# Worked steps in redesigning a minibinder for the chemotaxis protein CheX

The target is CheX, a chemotaxis protein, here from Chloroflexota; the sequence may be one domain of it. CheX proteins are known for removing phosphate from the signalling protein CheY.

Target sequence: MQVDLVHIFIKAAIEVLRQEIGEEAAAGSVKVLSSAQTSEEVTVIIGVTGDVRGMVLLGMSERTAKQIVGRMMGEPCPLFDELAQSGIAEMGNVITGLATQGLEQAGYRATISPPALVAGGPGIIISTVNIRRFVVPLRTGVGDLVLHAALELAPTVRGQAAVNGHQAVPSSLPSA

The binder is a small protein built mostly from strands.

Starting binder sequence: SPDDDDRRVTVFLQADPGATLSARIDGEDVLDLPITEPSVVVTIRMPPDARELEIVIRHRGDEQVILIERA

Predicted starting complex, target first:
């Protein structure tokens, strides 16, 4: 179940990278980490709420980010300025759109936040949420990215399923 | 580096107007910004002795917390 949620975002990221840089990203070996910390120079952060909750992060070096933007623009991108940052954030926004569709097709209603981009140079540490994190390397011809997915079903979805199975007394039981 | 005492953290946010972006450094508020444009870029300076930057984005009743630490 958590693996299915993660695959939705992996597929979305690979497809969007293909659209933006013109090549298939190669997914590497998936790691499962319980630590709540990541460390990339540029990170696109996507919040997920609703039936599914947690965070998805797409991390990369500043050099890789500039190379991706260069592919988007069709010319070299020498500075990671506001226009370049907007390009990477927009890539994240397209990923959220595809992932939303994937979640709906899997039967989940979830809201995916507009992405936030955080850039703090080498050695910054971004804390995720206290949810088991899937870490997926994505290799491309312009550099490597890392997708981090810390996602779970919301407790309300699990609780409501249990209540619906056993709660048929309307007057003495408050709604959840 | 040891002489790179200030760290600058850039946050680019695409959000509908009505979102808010707030930030705390080591528990002290340093920014509380209502978003009035479809996107915003904010650069937050972490002084050399700062250990944590907490960014909170609130939008339509949802809250996203991003915690950034100096290694």
């Amino acid at each position: 179940m958590q693996v299915d949620l993660v695959h939705i975002f992996i597929k979305a990221a690979i497809e969007v990278l293909r659209q933006e840089i013109g090549e298939e990203a190669a997914a590497g070996s998936v790691k499962v980490l319980s630590s709540a910390q990541t460390s990339e120079e540029v990170t696109v952060i996507i919040g997920v709420t609703g039936d599914v909750r947690g965070m998805v992060l797409l991390g990369m070096s500043e050099r890789t980010a500039k190379q991706i933007v260069g592919r988007m623009m069709g010319e070299p991108c020498p500075l990671f300025d506001e226009l370049a940052q907007s390009g990477i954030a927009e890539m994240g926004n397209v990923i959220t759109g595809l992932a939303t569709q994937g979640l709906e097709q899997a039967g989940y209603r979830a809201t995916i936040s507009p992405p936030a981009l955080v850039a703090g140079g080498p050695g910054i540490i971004i804390s995720t949420v206290n949810i088991r994190r899937f870490v997926v390397p994505l290799r491309t011809g312009v550099g490597d990215l890392v997708l981090h997915a810390a996602l779970e079903l919301a407790p309300t979805v699990r609780g409501q399923a249990a209540v619906n199975g056993h709660q048929a007394v309307p007057s003495s039981l408050p709604s959840a | 580096s040891p002489d790179d005492d200030d760290r600058r953290v850039t946050v680019f946010l695409q959000a509908d107007p009505g979102a808010t972006l707030s930030a705390r450094i080591d528990g002290e508020d340093v920014l509380d910004l209502p978003i009035t444009e479809p996107s915003v870029v904010v650069t937050i300076r972490m002084p050399p002795d700062a250990r944590e930057l907490e960014i909170v984005i609130r939008h339509r009743g949802d809250e996203q917390v991003i915690l950034i630490e100096r290694a």

Every structure here is computed, and so is every outcome: nothing is measured in a laboratory, and each effect is judged by how a structure prediction model scores the interface.

In the starting model, the binder lies along the target through its first and last strands. On the first strand, Phe12 is the centrepiece. Its ring rests on the target's Ser86, Ala89 and Leu117, and its backbone hydrogen-bonds to Leu117. Nearby, Thr10 makes a backbone bond to the target's Ala119, Leu13 covers Ala116, and the side chain of Arg7 bonds to the backbone of Gly120 and Pro122. On the last strand, Ile66 and Ile68 cover the target's Ile45, Val118 and Ile124, while Leu67 and Glu69 make backbone bonds to Ser127 and Ile125. Val41, on another strand, touches the target's Glu82.

Each step below edits the best design so far. The question can be tried before reading the result.

1. Step 1 puts arginine in place of Leu67, on the last strand. The leucine's backbone bonds to the target's Ser127, and its side chain rests on the same residue. Is this edit likely to make the binder stickier toward the target?
Result: No, stickiness is likely unchanged, and the best design so far stays as it is. Arg67 keeps the backbone bond but loses the side-chain contact. The backbone bond, which does not depend on the side chain, may be what matters here.

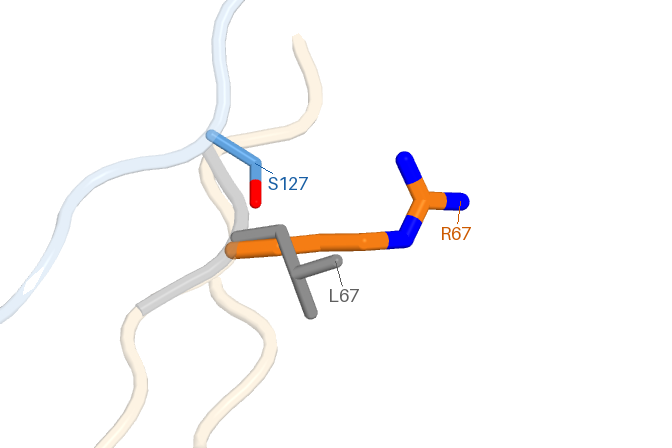
Arginine in place of Leu67, with the old side chain in gray, the new one in orange and the target's Ser127 in blue. Dashes in these pictures mark polar contacts in a single prediction; the description keeps to bonds found in a majority of the models.

2. Step 2 makes three edits: leucine in place of Val9, lysine in place of Phe12 and phenylalanine in place of Ile66. Val9 only grazes the target's Val118, Ala119 and Gly120; Phe12 fills the patch of Ser86, Ala89 and Leu117; Ile66 covers Ile45 and Val118. Where is the triple variant predicted to land relative to the best design so far?
Result: Far below it, so none of the edits is kept. The model no longer places the binder reliably, and no new contacts can be read. A charged lysine is probably a poor substitute for an aromatic ring on a largely nonpolar patch, but the three edits cannot be separated.

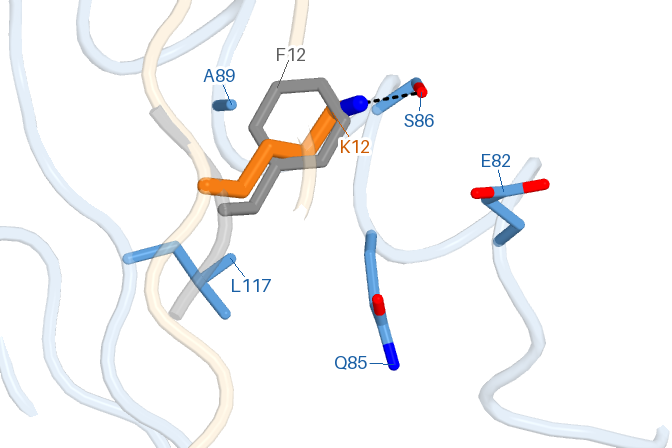
Lysine in place of Phe12, with the target's Glu82, Gln85, Ser86, Ala89 and Leu117.

3. Step 3 puts proline in place of Val65, at the start of the last strand, where the valine has only slight contact with the target's Met55. Does this variant lose affinity for the target?
Result: No, predicted affinity is preserved, though with no gain the edit is not carried forward. Pro65 has the same slight contact with Met55, which suggests that this side chain carries little of the interface.

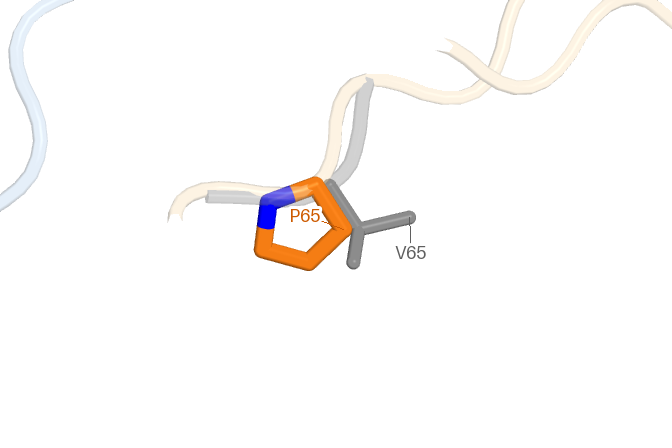
Proline in place of Val65, where no target residue is close enough to be drawn.

4. Step 4 puts glutamate in place of Ala71, the binder's last residue, which touches the target's Gly123 and Ile125. Is this edit likely to make the binder stickier?
Result: No, stickiness is likely unchanged, and Ala71 stays. Glu71 still touches Ile125 but no longer Gly123. The chain end seems to tolerate a charge, perhaps because little depends on it.

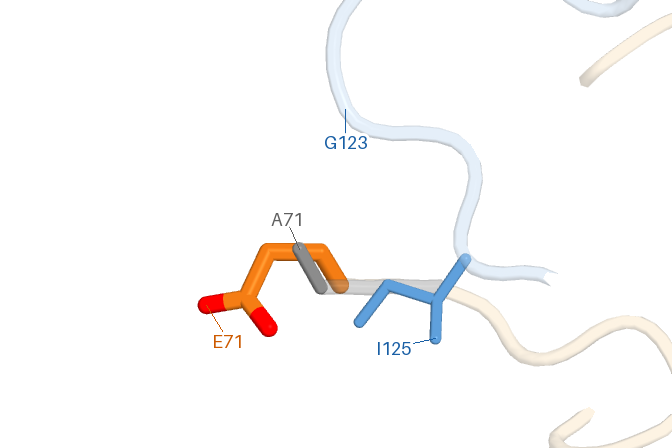
Glutamate in place of Ala71, with the target's Gly123 and Ile125.

5. Step 5 edits three neighbours on the first strand: valine in place of Arg8, threonine in place of Val9 and leucine in place of Thr10. Arg8 and Val9 only skim the target around Ala119 and Gly120, while Thr10 holds the backbone bond to Ala119. Where is this variant predicted to land relative to the best design so far?
Result: Below it, so the edits are dropped. Val8 now covers the target's Ile124 and Leu10 covers Val118, but the backbone bond to Ala119 moves from position 10 to position 9. Phe12 loses Ser86 and Ala89. That loss of nonpolar contact may outweigh the gains, though no single edit can be blamed.

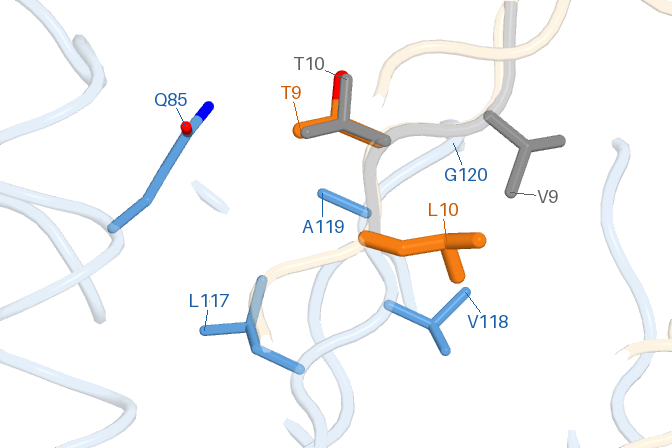
Threonine in place of Val9 and leucine in place of Thr10, with the target's Gln85, Leu117, Val118, Ala119 and Gly120.

6. Step 6 puts arginine in place of Glu69, on the last strand. The glutamate's side chain hydrogen-bonds to the target's Gln37 and Ser127, and its backbone bonds to Ile125. Does this variant lose affinity for the target?
Result: No, it is predicted to gain affinity, and Arg69 joins the best design so far. The side chain gives up Ser127, keeps Gln37 and now also lies against Ile125. Arginine's long, partly nonpolar side chain probably lets it do both jobs.

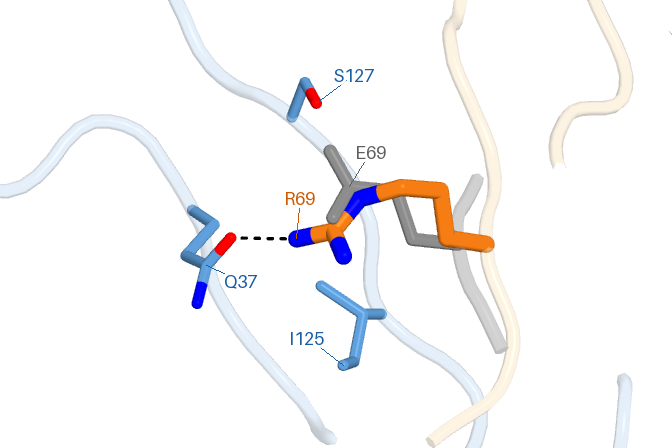
Arginine in place of Glu69, with the target's Gln37, Ile125 and Ser127.

7. Step 7 combines glutamate in place of Gln14, tyrosine in place of Ile66 and glutamine in place of Leu67. Gln14 skims the target's Ala89, Glu90, Asn93, Pro114 and Pro115; Ile66 covers Ile45 and Val118; Leu67 pairs with Ser127 and rests on it. Is this set likely to make the binder stickier?
Result: No, likely far less sticky, and the set is dropped. Glu14 touches Ala89, Tyr66 trades Val118 for Met55, and Gln67 keeps only its backbone bond. One plausible cost is a negative charge at position 14 near the target's own Glu90, but the edits came together.

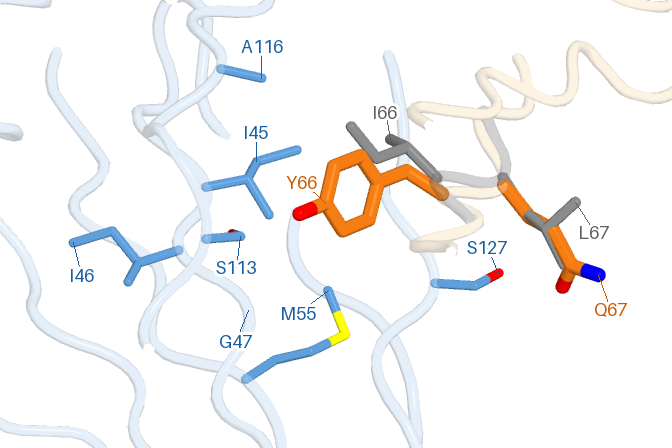
Tyrosine in place of Ile66 and glutamine in place of Leu67, with the target's Ile45, Ile46, Gly47, Met55, Ser113, Ala116 and Ser127.

8. Step 8 puts phenylalanine in place of Ile68, whose side chain sits on the target's Val118 and Ile124. Where is the variant predicted to land relative to the best design so far?
Result: Far below it, so Ile68 stays. Phe68 still meets Ile124 but loses Val118, and neighbouring Arg69 loses its bond to Gln37. The larger ring probably does not fit the space that isoleucine fills.

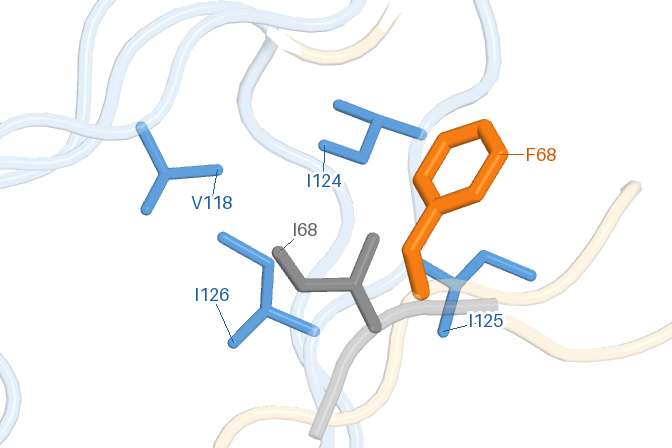
Phenylalanine in place of Ile68, with the target's Val118, Ile124, Ile125 and Ile126.

9. Step 9 brings alanine in place of Val11, arginine in place of Phe12 and methionine in place of Arg69. Val11 lightly touches the target's Leu117 and Val118, Phe12 fills its patch beside Leu117, and Arg69 holds Gln37 and Ile125. Does this variant lose affinity for the target?
Result: Yes, a large loss is predicted, and the best design so far is unchanged. The binder has no dependable modelled position, so its contacts cannot be compared. Losing the aromatic ring of Phe12 is a likely contributor, not an isolated cause.

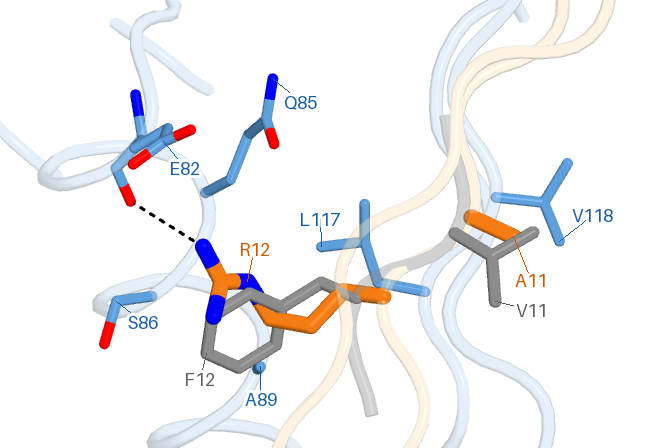
Arginine in place of Phe12 and alanine in place of Val11, with the target's Glu82, Gln85, Ser86, Ala89, Leu117 and Val118.

10. Step 10 joins leucine in place of Gln14, histidine in place of Ala15 and arginine in place of Leu67. Gln14 and Ala15 have only loose contact with the target, Ala15 with Pro114; Leu67 pairs with Ser127 and rests on it. Is this set likely to make the binder stickier?
Result: Yes, likely stickier, and all three edits are carried forward. Leu14 settles on the target's Ala89, Glu90 and Asn93, His15 covers Pro114, and Arg67 keeps its backbone bond. The new contacts at 14 and 15 may explain the gain, since arginine at 67 made no difference alone in the earlier design.

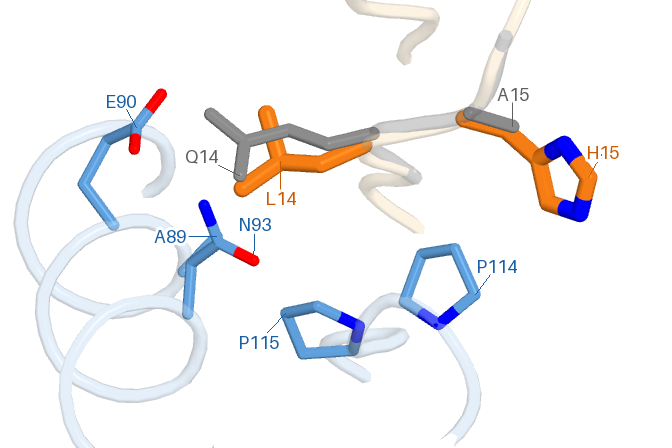
Leucine in place of Gln14 and histidine in place of Ala15, with the target's Ala89, Glu90, Asn93, Pro114 and Pro115.

11. Step 11 puts valine in place of Ile66, which now rests on the target's Ile45. Where is the variant predicted to land relative to the best design so far?
Result: Below it, so Ile66 stays. Val66 still touches Ile45, and Ala71 even gains Ile125, so the contacts do not explain the drop. Valine is smaller and may simply cover less nonpolar surface.

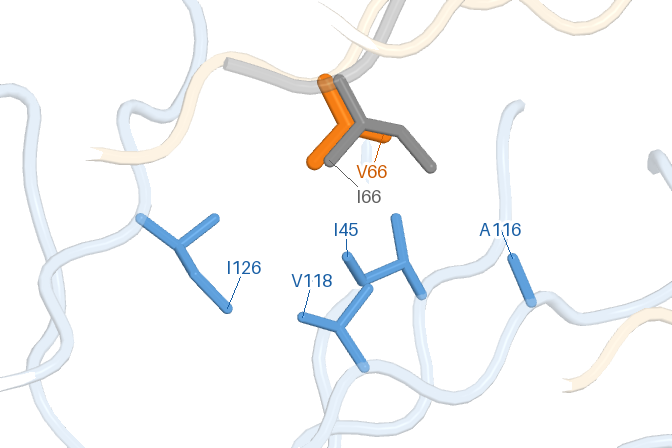
Valine in place of Ile66, with the target's Ile45, Ala116, Val118 and Ile126.

12. Step 12 places tryptophan in place of Thr10, tryptophan in place of Val11 and serine in place of Arg70. Thr10 holds the backbone bond to the target's Ala119, Val11 touches lightly, and the side chain of Arg70 bonds to the backbone of Gly120 and Pro122. Does this variant lose affinity for the target?
Result: Yes, a large loss is predicted, and nothing is kept. Trp11 takes over the backbone bond to Leu117 and rests on that residue, while Phe12 loses both contacts with it. Trp10 and Ser70 make only loose contact, and Leu13 leaves Ala116. The bulky rings probably disturb the strand, and serine is shorter than arginine, but the shares are unknown.

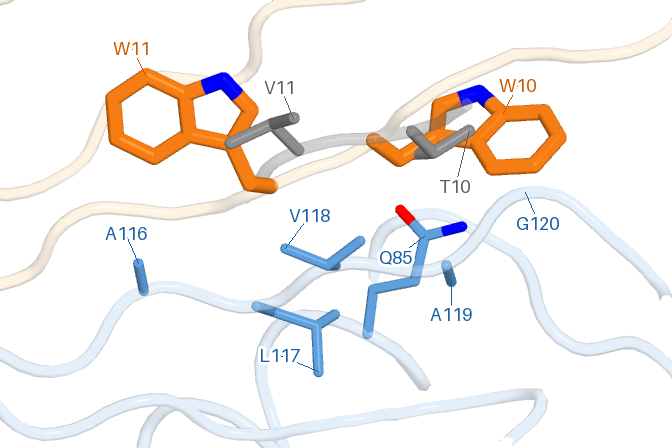
Tryptophan in place of Thr10 and of Val11, with the target's Gln85, Ala116, Leu117, Val118, Ala119 and Gly120.

13. Step 13 combines glutamate in place of Asp6, serine in place of Arg8 and arginine in place of Leu14. Asp6 has no lasting contact, Arg8 skims the target's Ala119 and Gly120, and Leu14 covers Ala89, Glu90 and Asn93. Is this set likely to make the binder stickier?
Result: No, likely far less sticky, and Leu14 stays with the others. Arg14 forms a salt bridge with the target's Glu90 but gives up Ala89 and Asn93, and Arg69 loses Gln37. The new charge pair may not repay the lost nonpolar cover, though the edits are not separated.

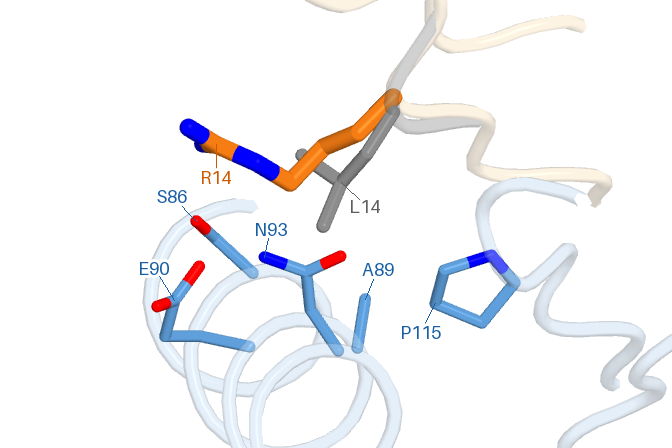
Arginine in place of Leu14, with the target's Ser86, Ala89, Glu90, Asn93 and Pro115.

14. Step 14 sets arginine in place of Phe12, proline in place of His15 and arginine in place of Ala71. Phe12 covers the target's Gln85, Ser86, Ala89 and Leu117, His15 covers Pro114, and Ala71 meets Gly123. Where is this variant predicted to land relative to the best design so far?
Result: Far below it, so the edits are dropped. Arg12 keeps its backbone bond and its contact with Gln85 and Ser86 but leaves Ala89 and the side chain of Leu117. Pro15 touches nothing steadily, while Arg71 adds Ile125. Arginine probably covers the nonpolar part of the patch less well than an aromatic ring, with the other edits possibly contributing.

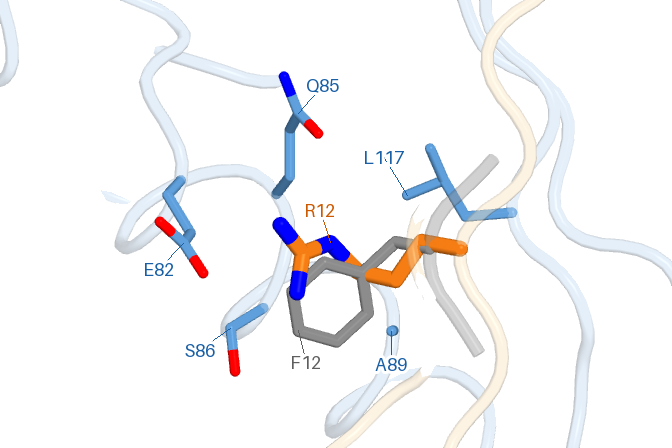
Arginine in place of Phe12, with the target's Glu82, Gln85, Ser86, Ala89 and Leu117.

15. Step 15 changes three neighbours on the last strand: tyrosine in place of Ile68, glutamine in place of Arg69 and leucine in place of Arg70. Ile68 covers the target's Val118 and Ile124, Arg69 holds Gln37, Ser127 and Ile125, and Arg70 bonds to the backbone of Gly120 and Pro122. Does this variant lose affinity for the target?
Result: Yes, a large loss is predicted, and all three original residues stay. The model gives no trustworthy placement from which to read contacts. Leucine cannot replace arginine's side-chain hydrogen bonds, which may be part of the cost.

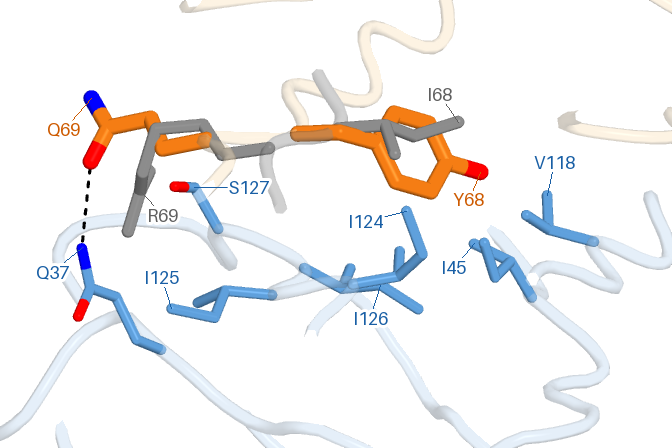
Glutamine in place of Arg69 and tyrosine in place of Ile68, with the target's Gln37, Ile45, Val118, Ile124, Ile125, Ile126 and Ser127.

16. Step 16 makes lysine in place of Leu13, leucine in place of Arg67 and glycine in place of Ile68. Leu13 covers the target's Ala116, Arg67 makes a backbone bond to Ser127, and Ile68 covers Val118 and Ile124. Is this set likely to make the binder stickier?
Result: No, likely far less sticky, and the set is dropped. Lys13 stays on Ala116 and adds a bond to the backbone of Pro114, and Leu67 rests on Ser127. Gly68, however, only skims the strand, and Arg69 loses Gln37. Glycine has no side chain to cover the nonpolar surface, a likely but not isolated cause.

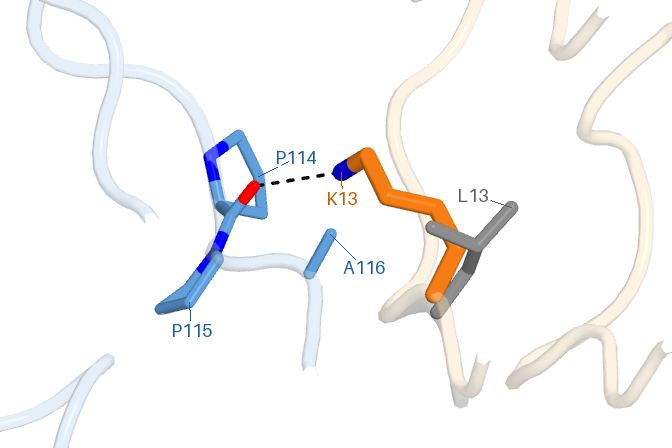
Lysine in place of Leu13, with the target's Pro114, Pro115 and Ala116.

17. Step 17 combines isoleucine in place of Val9, alanine in place of Asp16 and serine in place of Val41. Val9 rests on the target's Ile124, Asp16 has no lasting contact, and Val41 touches Glu82. Where is this variant predicted to land relative to the best design so far?
Result: Above it, and all three edits are carried forward. Ser41 keeps Glu82 and adds a hydrogen bond to Gln85, Ala16 covers Pro114, and His15 exchanges Pro114 for a hydrogen bond to Glu90. Ile9 touches only loosely. Small polar and nonpolar side chains seem to suit positions 41 and 16 respectively, but the shares are unknown.

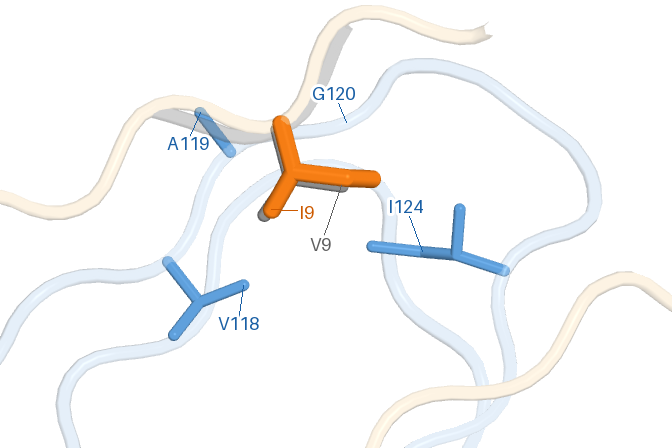
Isoleucine in place of Val9, with the target's Val118, Ala119, Gly120 and Ile124.

The design from step 17 is the overall best. It carries the edits of steps 6, 10 and 17, and is predicted to be far better than the start, with a confidently modelled interface.

Final binder sequence: SPDDDDRRITVFLLHAPGATLSARIDGEDVLDLPITEPSVSVTIRMPPDARELEIVIRHRGDEQVIRIRRA

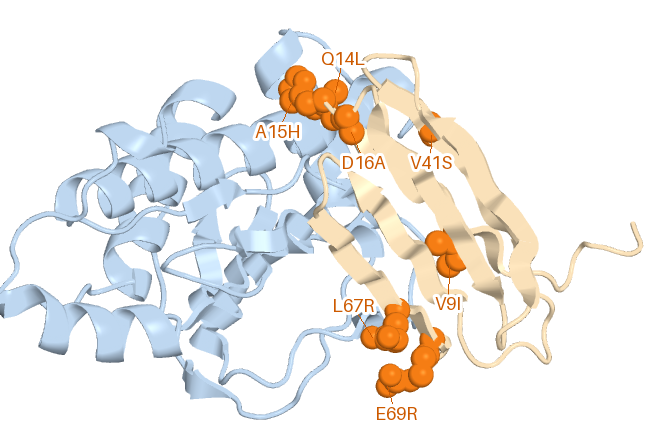
The whole final complex, with the target in pale blue, the binder in pale orange and the side chains that differ from the start as orange spheres.

What does this target want from a binder? The predictions favor two strands laid along it, with nonpolar side chains facing its nonpolar surface. At position 12 they favor phenylalanine, over the target's Ser86, Ala89 and Leu117; every set that puts lysine or arginine there falls far behind, though always with other edits. At 68 they favor isoleucine: phenylalanine fails alone, and tyrosine and glycine fail in company. Isoleucine also suits 66, where valine alone is worse.

Beside the target's Glu90, leucine at 14 belongs to a gaining set, while glutamate and arginine belong to losing ones. At 69, arginine clearly beats glutamate, holding Gln37 and covering Ile125. Arg70 is best left alone, since both sets that replace it fail. Serine at 41 and alanine at 16 look favorable, but only as part of a set. Positions 65, 67 and 71 each tolerate at least one single swap, so they offer freedom more than strength. The main things to avoid are charge in place of the ring at 12, a poorly fitting side chain at 68, and bulky rings at 10 and 11, this last on the evidence of one combined step.